# Mutational analysis of a minibinder against a bacterial nucleotidyl transferase domain

The surface covered by the binder comprises a target helix, a short stretch of strand and nearby loops bearing acidic residues. It belongs to a bacterial polymerase nucleotidyl transferase domain-containing protein, of which the sequence below may be one domain. The binder is a helical miniprotein of 86 residues.

Target sequence: MAKKTTNLDRIIKSFQRELKKMGIRSERVVVFGSYANGTAREDSDIDLFVVSRDWEKYNLRERLEILGVAAVRILEPVQAQGVTPHEIETKQVPMYWWDVVKEASVG

Starting design: SLEKLKEDLEYMGYDLYMTFVNIKLEMALQANNPSMSPAAKRRARRRNLRRLKRLMKKMKRFKKAVKAFKKKKKKHKKKGHHHHHH

This is the structural model for those sequences.
Amino acid sequence: MAKKTTNLDRIIKSFQRELKKMGIRSERVVVFGSYANGTAREDSDIDLFVVSRDWEKYNLRERLEILGVAAVRILEPVQAQGVTPHEIETKQVPMYWWDVVKEASVG
Amino acid sequence: SLEKLKEDLEYMGYDLYMTFVNIKLEMALQANNPSMSPAAKRRARRRNLRRLKRLMKKMKRFKKAVKAFKKKKKKHKKKGHHHHHH
Repeated sequence: MAKKTTNLDRIIKSFQRELKKMGIRSERVVVFGSYANGTAREDSDIDLFVVSRDWEKYNLRERLEILGVAAVRILEPVQAQGVTPHEIETKQVPMYWWDVVKEASVG
Repeated sequence: SLEKLKEDLEYMGYDLYMTFVNIKLEMALQANNPSMSPAAKRRARRRNLRRLKRLMKKMKRFKKAVKAFKKKKKKHKKKGHHHHHH
């Protein structure tokens, strides 16, 4: 039964809708952390990596602020980071993001 | 009112979230700081992990408040009344 996966998919879609209202059209959303490695518990955070060209006009703090507003509007425990496709291609992501990006690229 | 409770929860949630963001940004900056020795980086990381642990306890309480709000919202919808409070 895929109840847990279905609930996660619904939460991600809601998060993307809130981001779209704020001008961020998500091209790719990557799940990492406990939900990605199957160790998630009921109270686990949902770790997301949001890829969008719309982040280009925002610095890291501004991106995190926008992501935070979206997360609180849906009242879900989403912990998200945002990068552009160009930043991934040129490896300009912070080092802690690099490990996440490499894991997501395998799947 | 449900609207005021939701607004209070959004404010609290954003404050907790931004505290979390600030700690994570500090960790990233320190991890990538070529002027810090490996030992200094390990001490800073340990300190920030303790700060995150304390923050997660507050986050747990906040998540319980959100769960209670969602349950209360469902009861309001089943009664078939919508209240708009000033």

All structures and binding outcomes described here come from computational prediction, and none is measured. Each mutant is made from, and compared with, the running best.

## 1. Phenylalanine 20 to arginine

Binder Phe20 lies in the first helix, with no assignable contacts because the starting design cannot be placed reliably on the target. With arginine here, predicted binding improves greatly, and the mutant becomes the running best. Arg20 forms a salt bridge with target Asp45 and rests against target Gln79. Its positive charge probably helps to fix the helix beside the acidic loop.

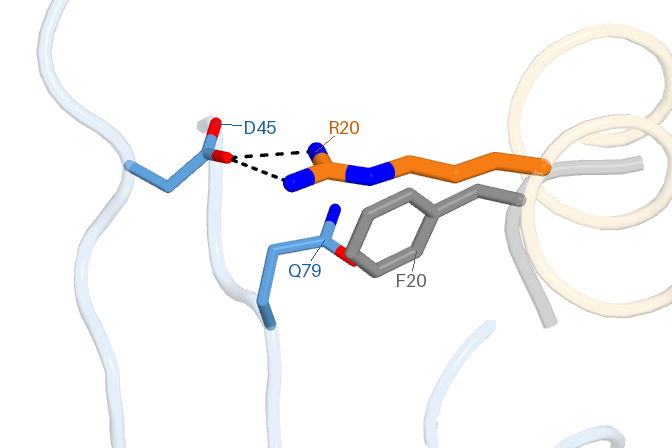
Phenylalanine 20 to arginine, with the old side chain in gray, the new one in orange, and target Asp45 and Gln79 in blue. Here and below, any dashes link polar atoms that lie close in one sampled model; a bond that most other predictions lack is treated as absent in the text.

## 2. Arginine 20 to phenylalanine and lysine 63 to methionine

Binder Arg20 and second-helix Lys63 each pair with target Asp45, and Lys63 also hydrogen-bonds to the backbone of target Asp43. When the binder is modified at both positions, its predicted affinity falls sharply. No reliable binding mode remains. Removing the positive charges around Asp45 is a plausible cause, although the mutations are not separated here.

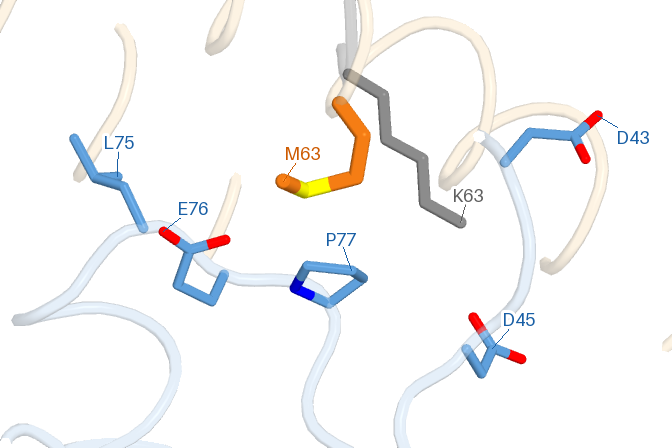
Lysine 63 to methionine, with target Asp43, Asp45, Leu75, Glu76 and Pro77.

## 3. Methionine 59 to phenylalanine

Met59, in the binder's second helix, makes no persistent contact with the target. Swapped into the running best, phenylalanine severely impairs modelled binding. Phe59 does not engage the target either, but binder Tyr17 loses its packing and backbone hydrogen bond with target Leu64, which binder Leu25 now touches. The rigid ring may act indirectly, by changing how the binder's helices fit together.

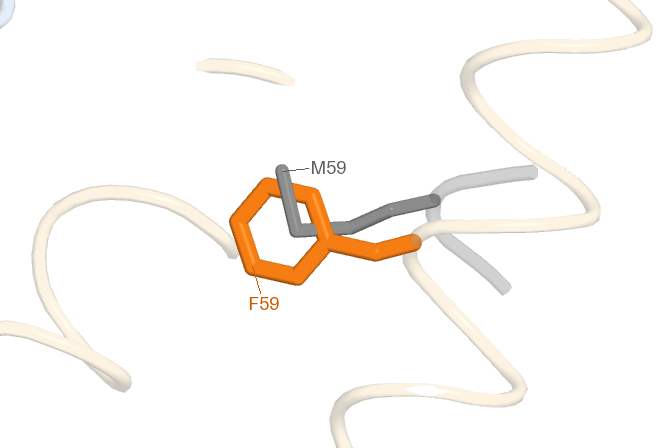
Methionine 59 to phenylalanine, with no target residue near enough to draw.

## 4. Lysine 70 to asparagine

Binder Lys70, in the second helix, lies against target Leu75, hydrogen-bonds to its backbone and forms a salt bridge with target Glu76. With asparagine, predicted binding suffers heavily, and the binder's placement becomes uncertain. A short, neutral amide probably lacks both the reach and the charge to hold this loop.

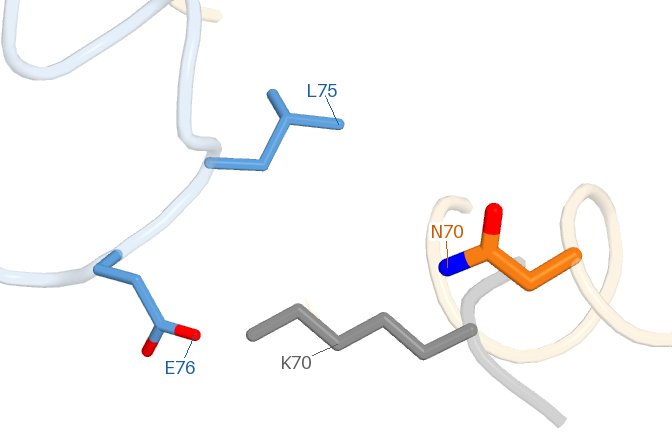
Lysine 70 to asparagine, beside target Leu75 and Glu76.

## 5. Leucine 25 to serine and lysine 63 to histidine

Binder Leu25, in the first helix, only grazes target Leu60 and Arg61, while binder Lys63 engages target Asp43 and Asp45. With these mutations, computed affinity falls steeply. Ser25 has no lasting contact, His63 lies against target Pro77, and the binder shifts. Its Lys6 and Tyr17 lose hydrogen bonds to the target backbone, and its Tyr14 leaves target Val72. Either mutation could underlie the movement.

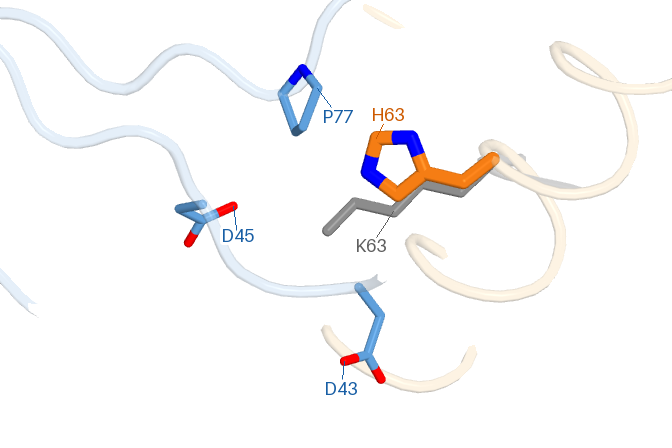
Lysine 63 to histidine, with target Asp43, Asp45 and Pro77.

## 6. Arginine 20 to leucine

Binder Arg20 pairs with target Asp45 and leans on target Gln79. Placed in the running best, leucine strongly impairs predicted binding. Leu20 merely brushes Gln79, and binder Tyr14 and Tyr17 lose contact with target Gly68 and Leu64, respectively. New contacts from binder Lys24 to Gln79 and binder Leu25 to Leu64 do not compensate. Like phenylalanine, leucine suggests that hydrophobic bulk cannot replace positive charge here.

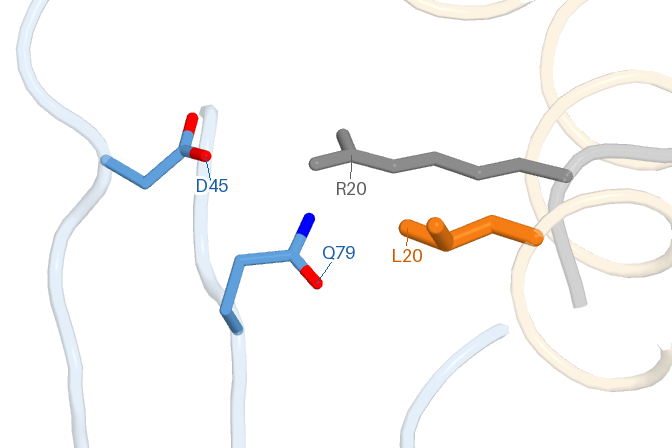
Arginine 20 to leucine, near target Asp45 and Gln79.

## 7. Phenylalanine 62 to leucine

Phe62, in the binder's second helix, has no stable partner on the target. On mutation to leucine, modelled binding suffers greatly. Leu62 likewise has none. Binder Arg45 gains a salt bridge with target Glu103, but binder Lys6 loses its bond to the target Arg73 backbone, and binder Tyr17 its packing against target Leu64. The ring may support the interface from within the binder.

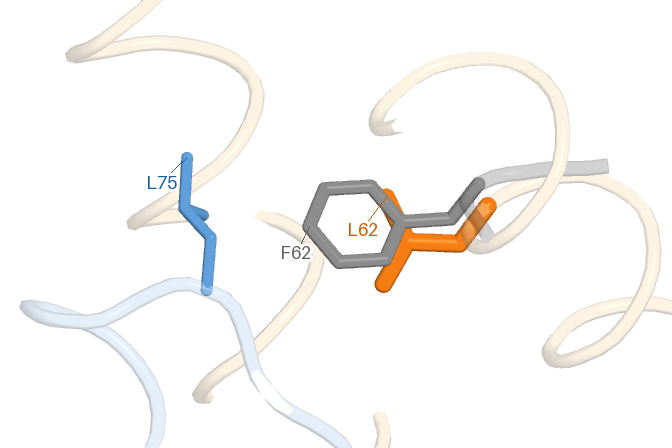
Phenylalanine 62 to leucine, with target Leu75.

## 8. Valine 66 to glycine

Binder Val66, in the second helix, sits against target Leu75. When it is changed to glycine, predicted affinity drops sharply, and the complex has no dependable arrangement. Glycine removes a hydrophobic contact and tends to destabilize helices, and either effect could contribute.

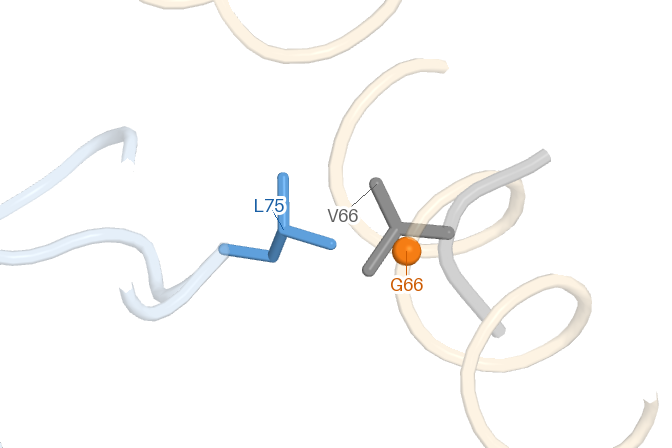
Valine 66 to glycine, beside target Leu75.

## 9. Arginine 20 to lysine and proline 38 to glutamate

Binder Arg20 contacts target Asp45 and Gln79, whereas second-helix Pro38 has no regular target contact. Introduced together, the mutations leave computed binding essentially unaltered and are not carried forward. Lys20 keeps the Asp45 salt bridge and hydrogen-bonds to Gln79, while Glu38 stays off the interface. In this setting, lysine seems able to supply the necessary charge.

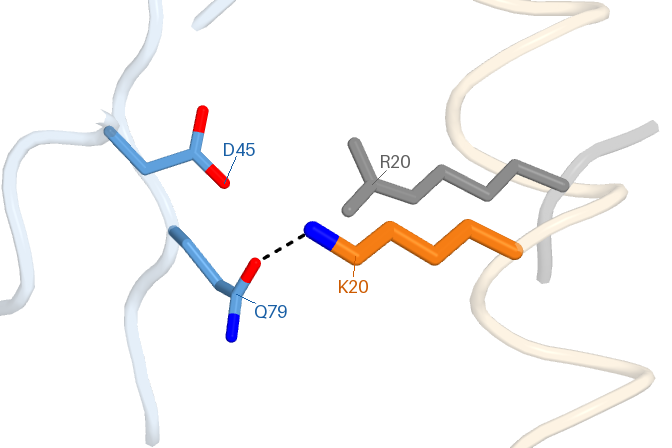
Arginine 20 to lysine, with target Asp45 and Gln79.

## 10. Asparagine 22 to tyrosine

Binder Asn22, in the first helix, hydrogen-bonds to target Arg61. With tyrosine, predicted binding suffers severely. Tyr22 only skims Arg61, and the binder moves, detaching its Tyr14 from target Gly68 and its Tyr17 from target Leu64. Binder Ala28 and Arg45 now reach target Tyr96 and Glu103, respectively. The ring is probably too large for a site that suits a small amide.

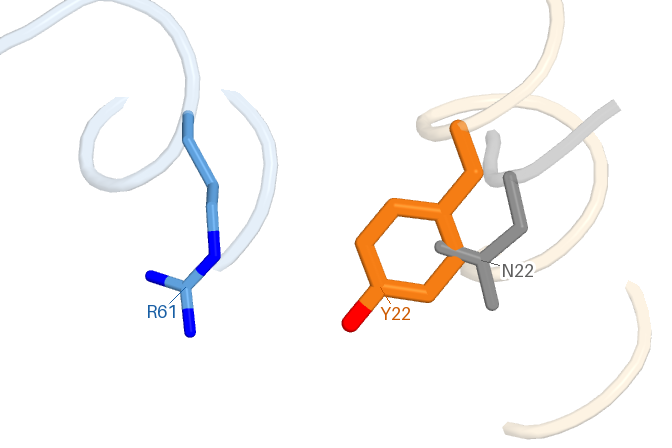
Asparagine 22 to tyrosine, beside target Arg61.

## 11. Glutamate 10 to glutamine and alanine 28 to aspartate

In the binder's first helix, Glu10 lightly touches target Val72 and Arg73, and Ala28 has no consistent contact. When both are mutated, predicted affinity rises, and this mutant becomes the running best. Gln10 rests on target Leu75 and hydrogen-bonds to the Arg73 backbone, which binder Lys6 releases. Asp28 finds no stable partner. Glutamine's amide can donate a hydrogen bond where a carboxylate cannot, which may matter, but neither mutation is tested alone.

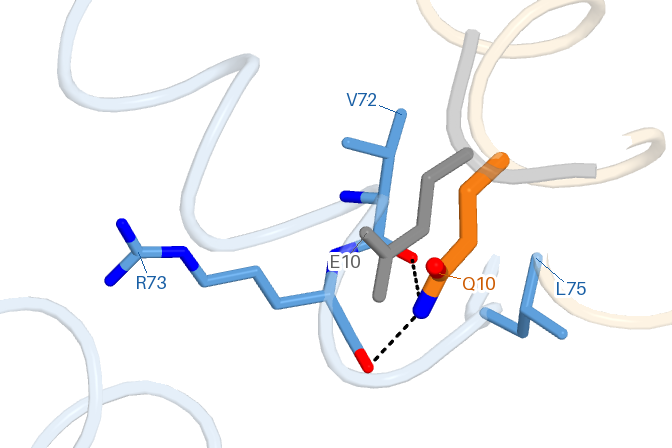
Glutamate 10 to glutamine, with target Val72, Arg73 and Leu75.

## 12. Leucine 25 to tyrosine

In the new running best, binder Leu25 packs against target Leu60. Swapping in tyrosine impairs modelled binding. Tyr25 gives up Leu60 and makes only glancing contact with target Arg61, suggesting that a smaller aliphatic side chain fits this end of the target helix better.

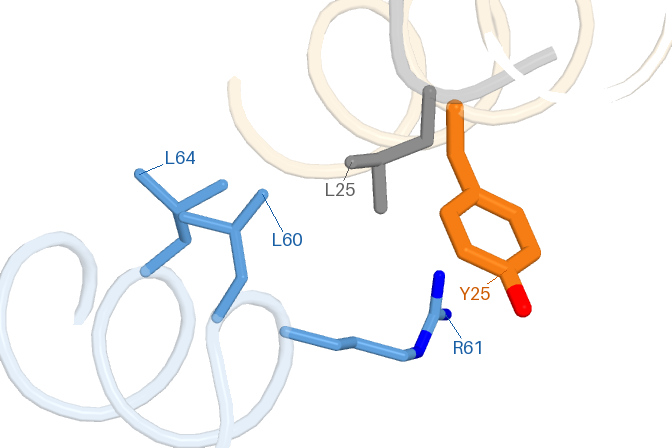
Leucine 25 to tyrosine, near target Leu60, Arg61 and Leu64.

## 13. Tyrosine 14 to alanine

Binder Tyr14, in the first helix, covers target Gly68, Val69 and Val72. With alanine, predicted binding suffers greatly. Ala14 scarcely reaches Val72, and binder Tyr17 loses its packing against target Leu64, although binder Arg20 gains a hydrogen bond to target Gln79. Gly68 probably leaves a shallow hollow that a ring can cover and a methyl group cannot.

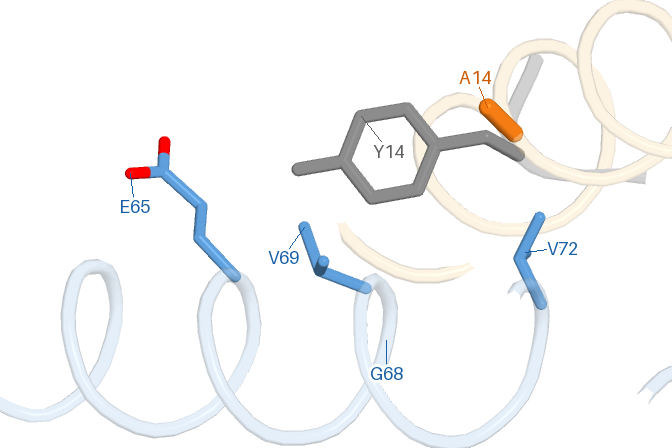
Tyrosine 14 to alanine, with target Glu65, Gly68, Val69 and Val72.

## 14. Lysine 63 to tyrosine

Binder Lys63 bonds to the backbone of target Asp43 and pairs with target Asp45. When it becomes tyrosine, computed affinity holds about steady, and the running best keeps lysine. Tyr63 lies against target Glu76 and Pro77, and this packing may offset the lost polar contacts. Charge here thus appears dispensable, so its loss alone need not explain mutants 2 and 5.

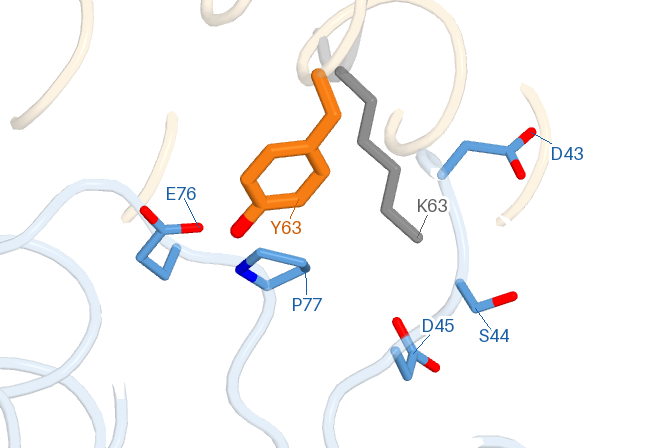
Lysine 63 to tyrosine, with target Asp43, Ser44, Asp45, Glu76 and Pro77.

## 15. Arginine 20 to lysine and valine 21 to leucine

Binder Arg20 pairs with target Asp45, and its neighbor Val21 touches target Leu64. Brought into the running best, these mutations impair predicted binding. Leu21 still meets Leu64, but Lys20 hydrogen-bonds to target Gln79 without the salt bridge, and binder Tyr14 leaves target Gly68. Because lysine is tolerated in mutant 9, the larger Leu21 may be displacing the helix, although the backgrounds differ and its effect is not isolated.

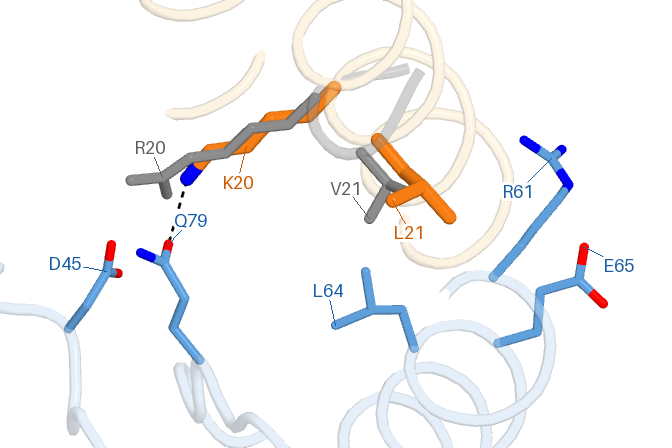
Valine 21 to leucine and arginine 20 to lysine, with target Asp45, Arg61, Leu64, Glu65 and Gln79.

## 16. Alanine 31 to glutamate

Ala31, late in the binder's first helix, makes no sustained target contact. With glutamate, modelled binding is largely unaffected, and the mutation is not retained. Glu31 also remains outside the interface, which probably explains why the added charge is tolerated.

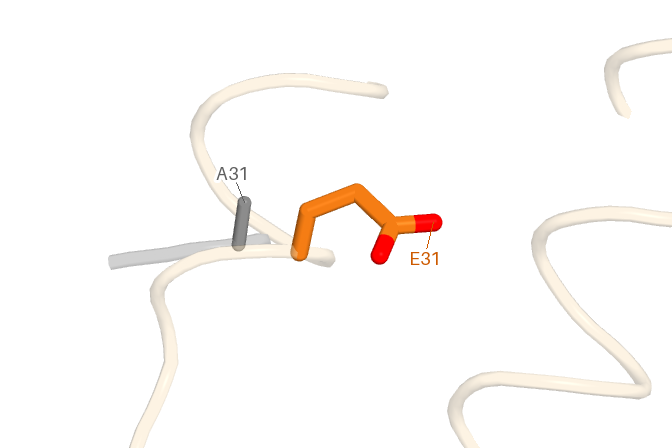
Alanine 31 to glutamate, with no target residue close enough to show.

## 17. Tyrosine 14 to histidine

Binder Tyr14 spans target Gly68, Val69 and Val72. When histidine replaces it, predicted affinity falls. His14 retains only the Val72 contact, and binder Tyr17 again loses its packing against target Leu64. The penalty is milder than with alanine, consistent with a smaller, more polar ring partly covering this hydrophobic patch.

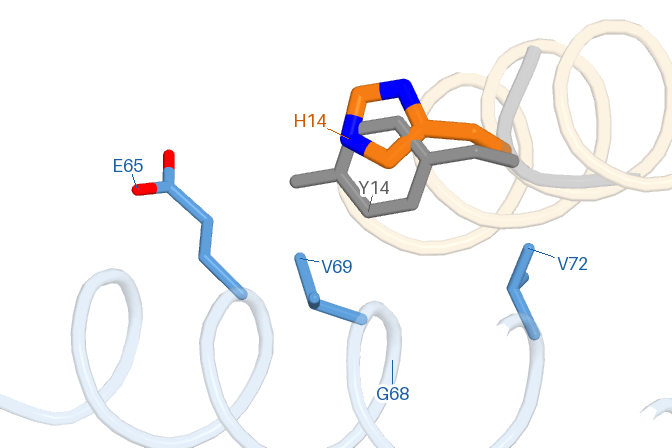
Tyrosine 14 to histidine, with target Glu65, Gly68, Val69 and Val72.

## Final design and interface preferences

The overall best is mutant 11, which carries phenylalanine 20 to arginine, glutamate 10 to glutamine and alanine 28 to aspartate. It is predicted to bind far better than the starting design, through a confidently modelled interface.

Final sequence: SLEKLKEDLQYMGYDLYMTRVNIKLEMDLQANNPSMSPAAKRRARRRNLRRLKRLMKKMKRFKKAVKAFKKKKKKHKKKGHHHHHH

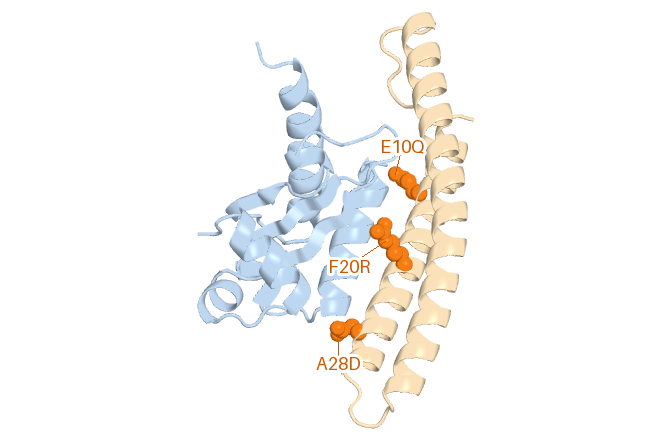
The final complex, with the target in pale blue, the binder in pale orange and the side chains that differ from the start as orange spheres.

Along the target helix, the predictions favor broad aromatic rings and modest aliphatic side chains. Binder Tyr14 covers target Gly68, Val69 and Val72, while binder Tyr17 lies over target Leu64 and Gly68 and bonds to the Leu64 backbone. Binder Met18, Val21 and Leu25 meet target Glu65, Leu64 and Leu60, respectively, and the small amide of binder Asn22 bonds to target Arg61.

At the acidic loops, the predictions favor long, positively charged side chains, notably binder Arg20 facing target Asp45 and binder Lys70 facing target Glu76. Binder Lys67 pairs with target Glu42 but is untested, and binder position 63 accepts lysine or tyrosine. Target Leu75 is surrounded by binder Val66, Phe69, Lys70 and Gln10, the last also bonding to the target Arg73 backbone.

The predictions disfavor hydrophobic residues at binder position 20, smaller side chains at 14, 66 and 70, and tyrosine at 22 or 25. They also favor keeping Met59 and Phe62, which appear to support the interface indirectly. Many mutants with weaker predicted binding lose the packing of binder Tyr17 against target Leu64, making this a useful contact to check after any mutation.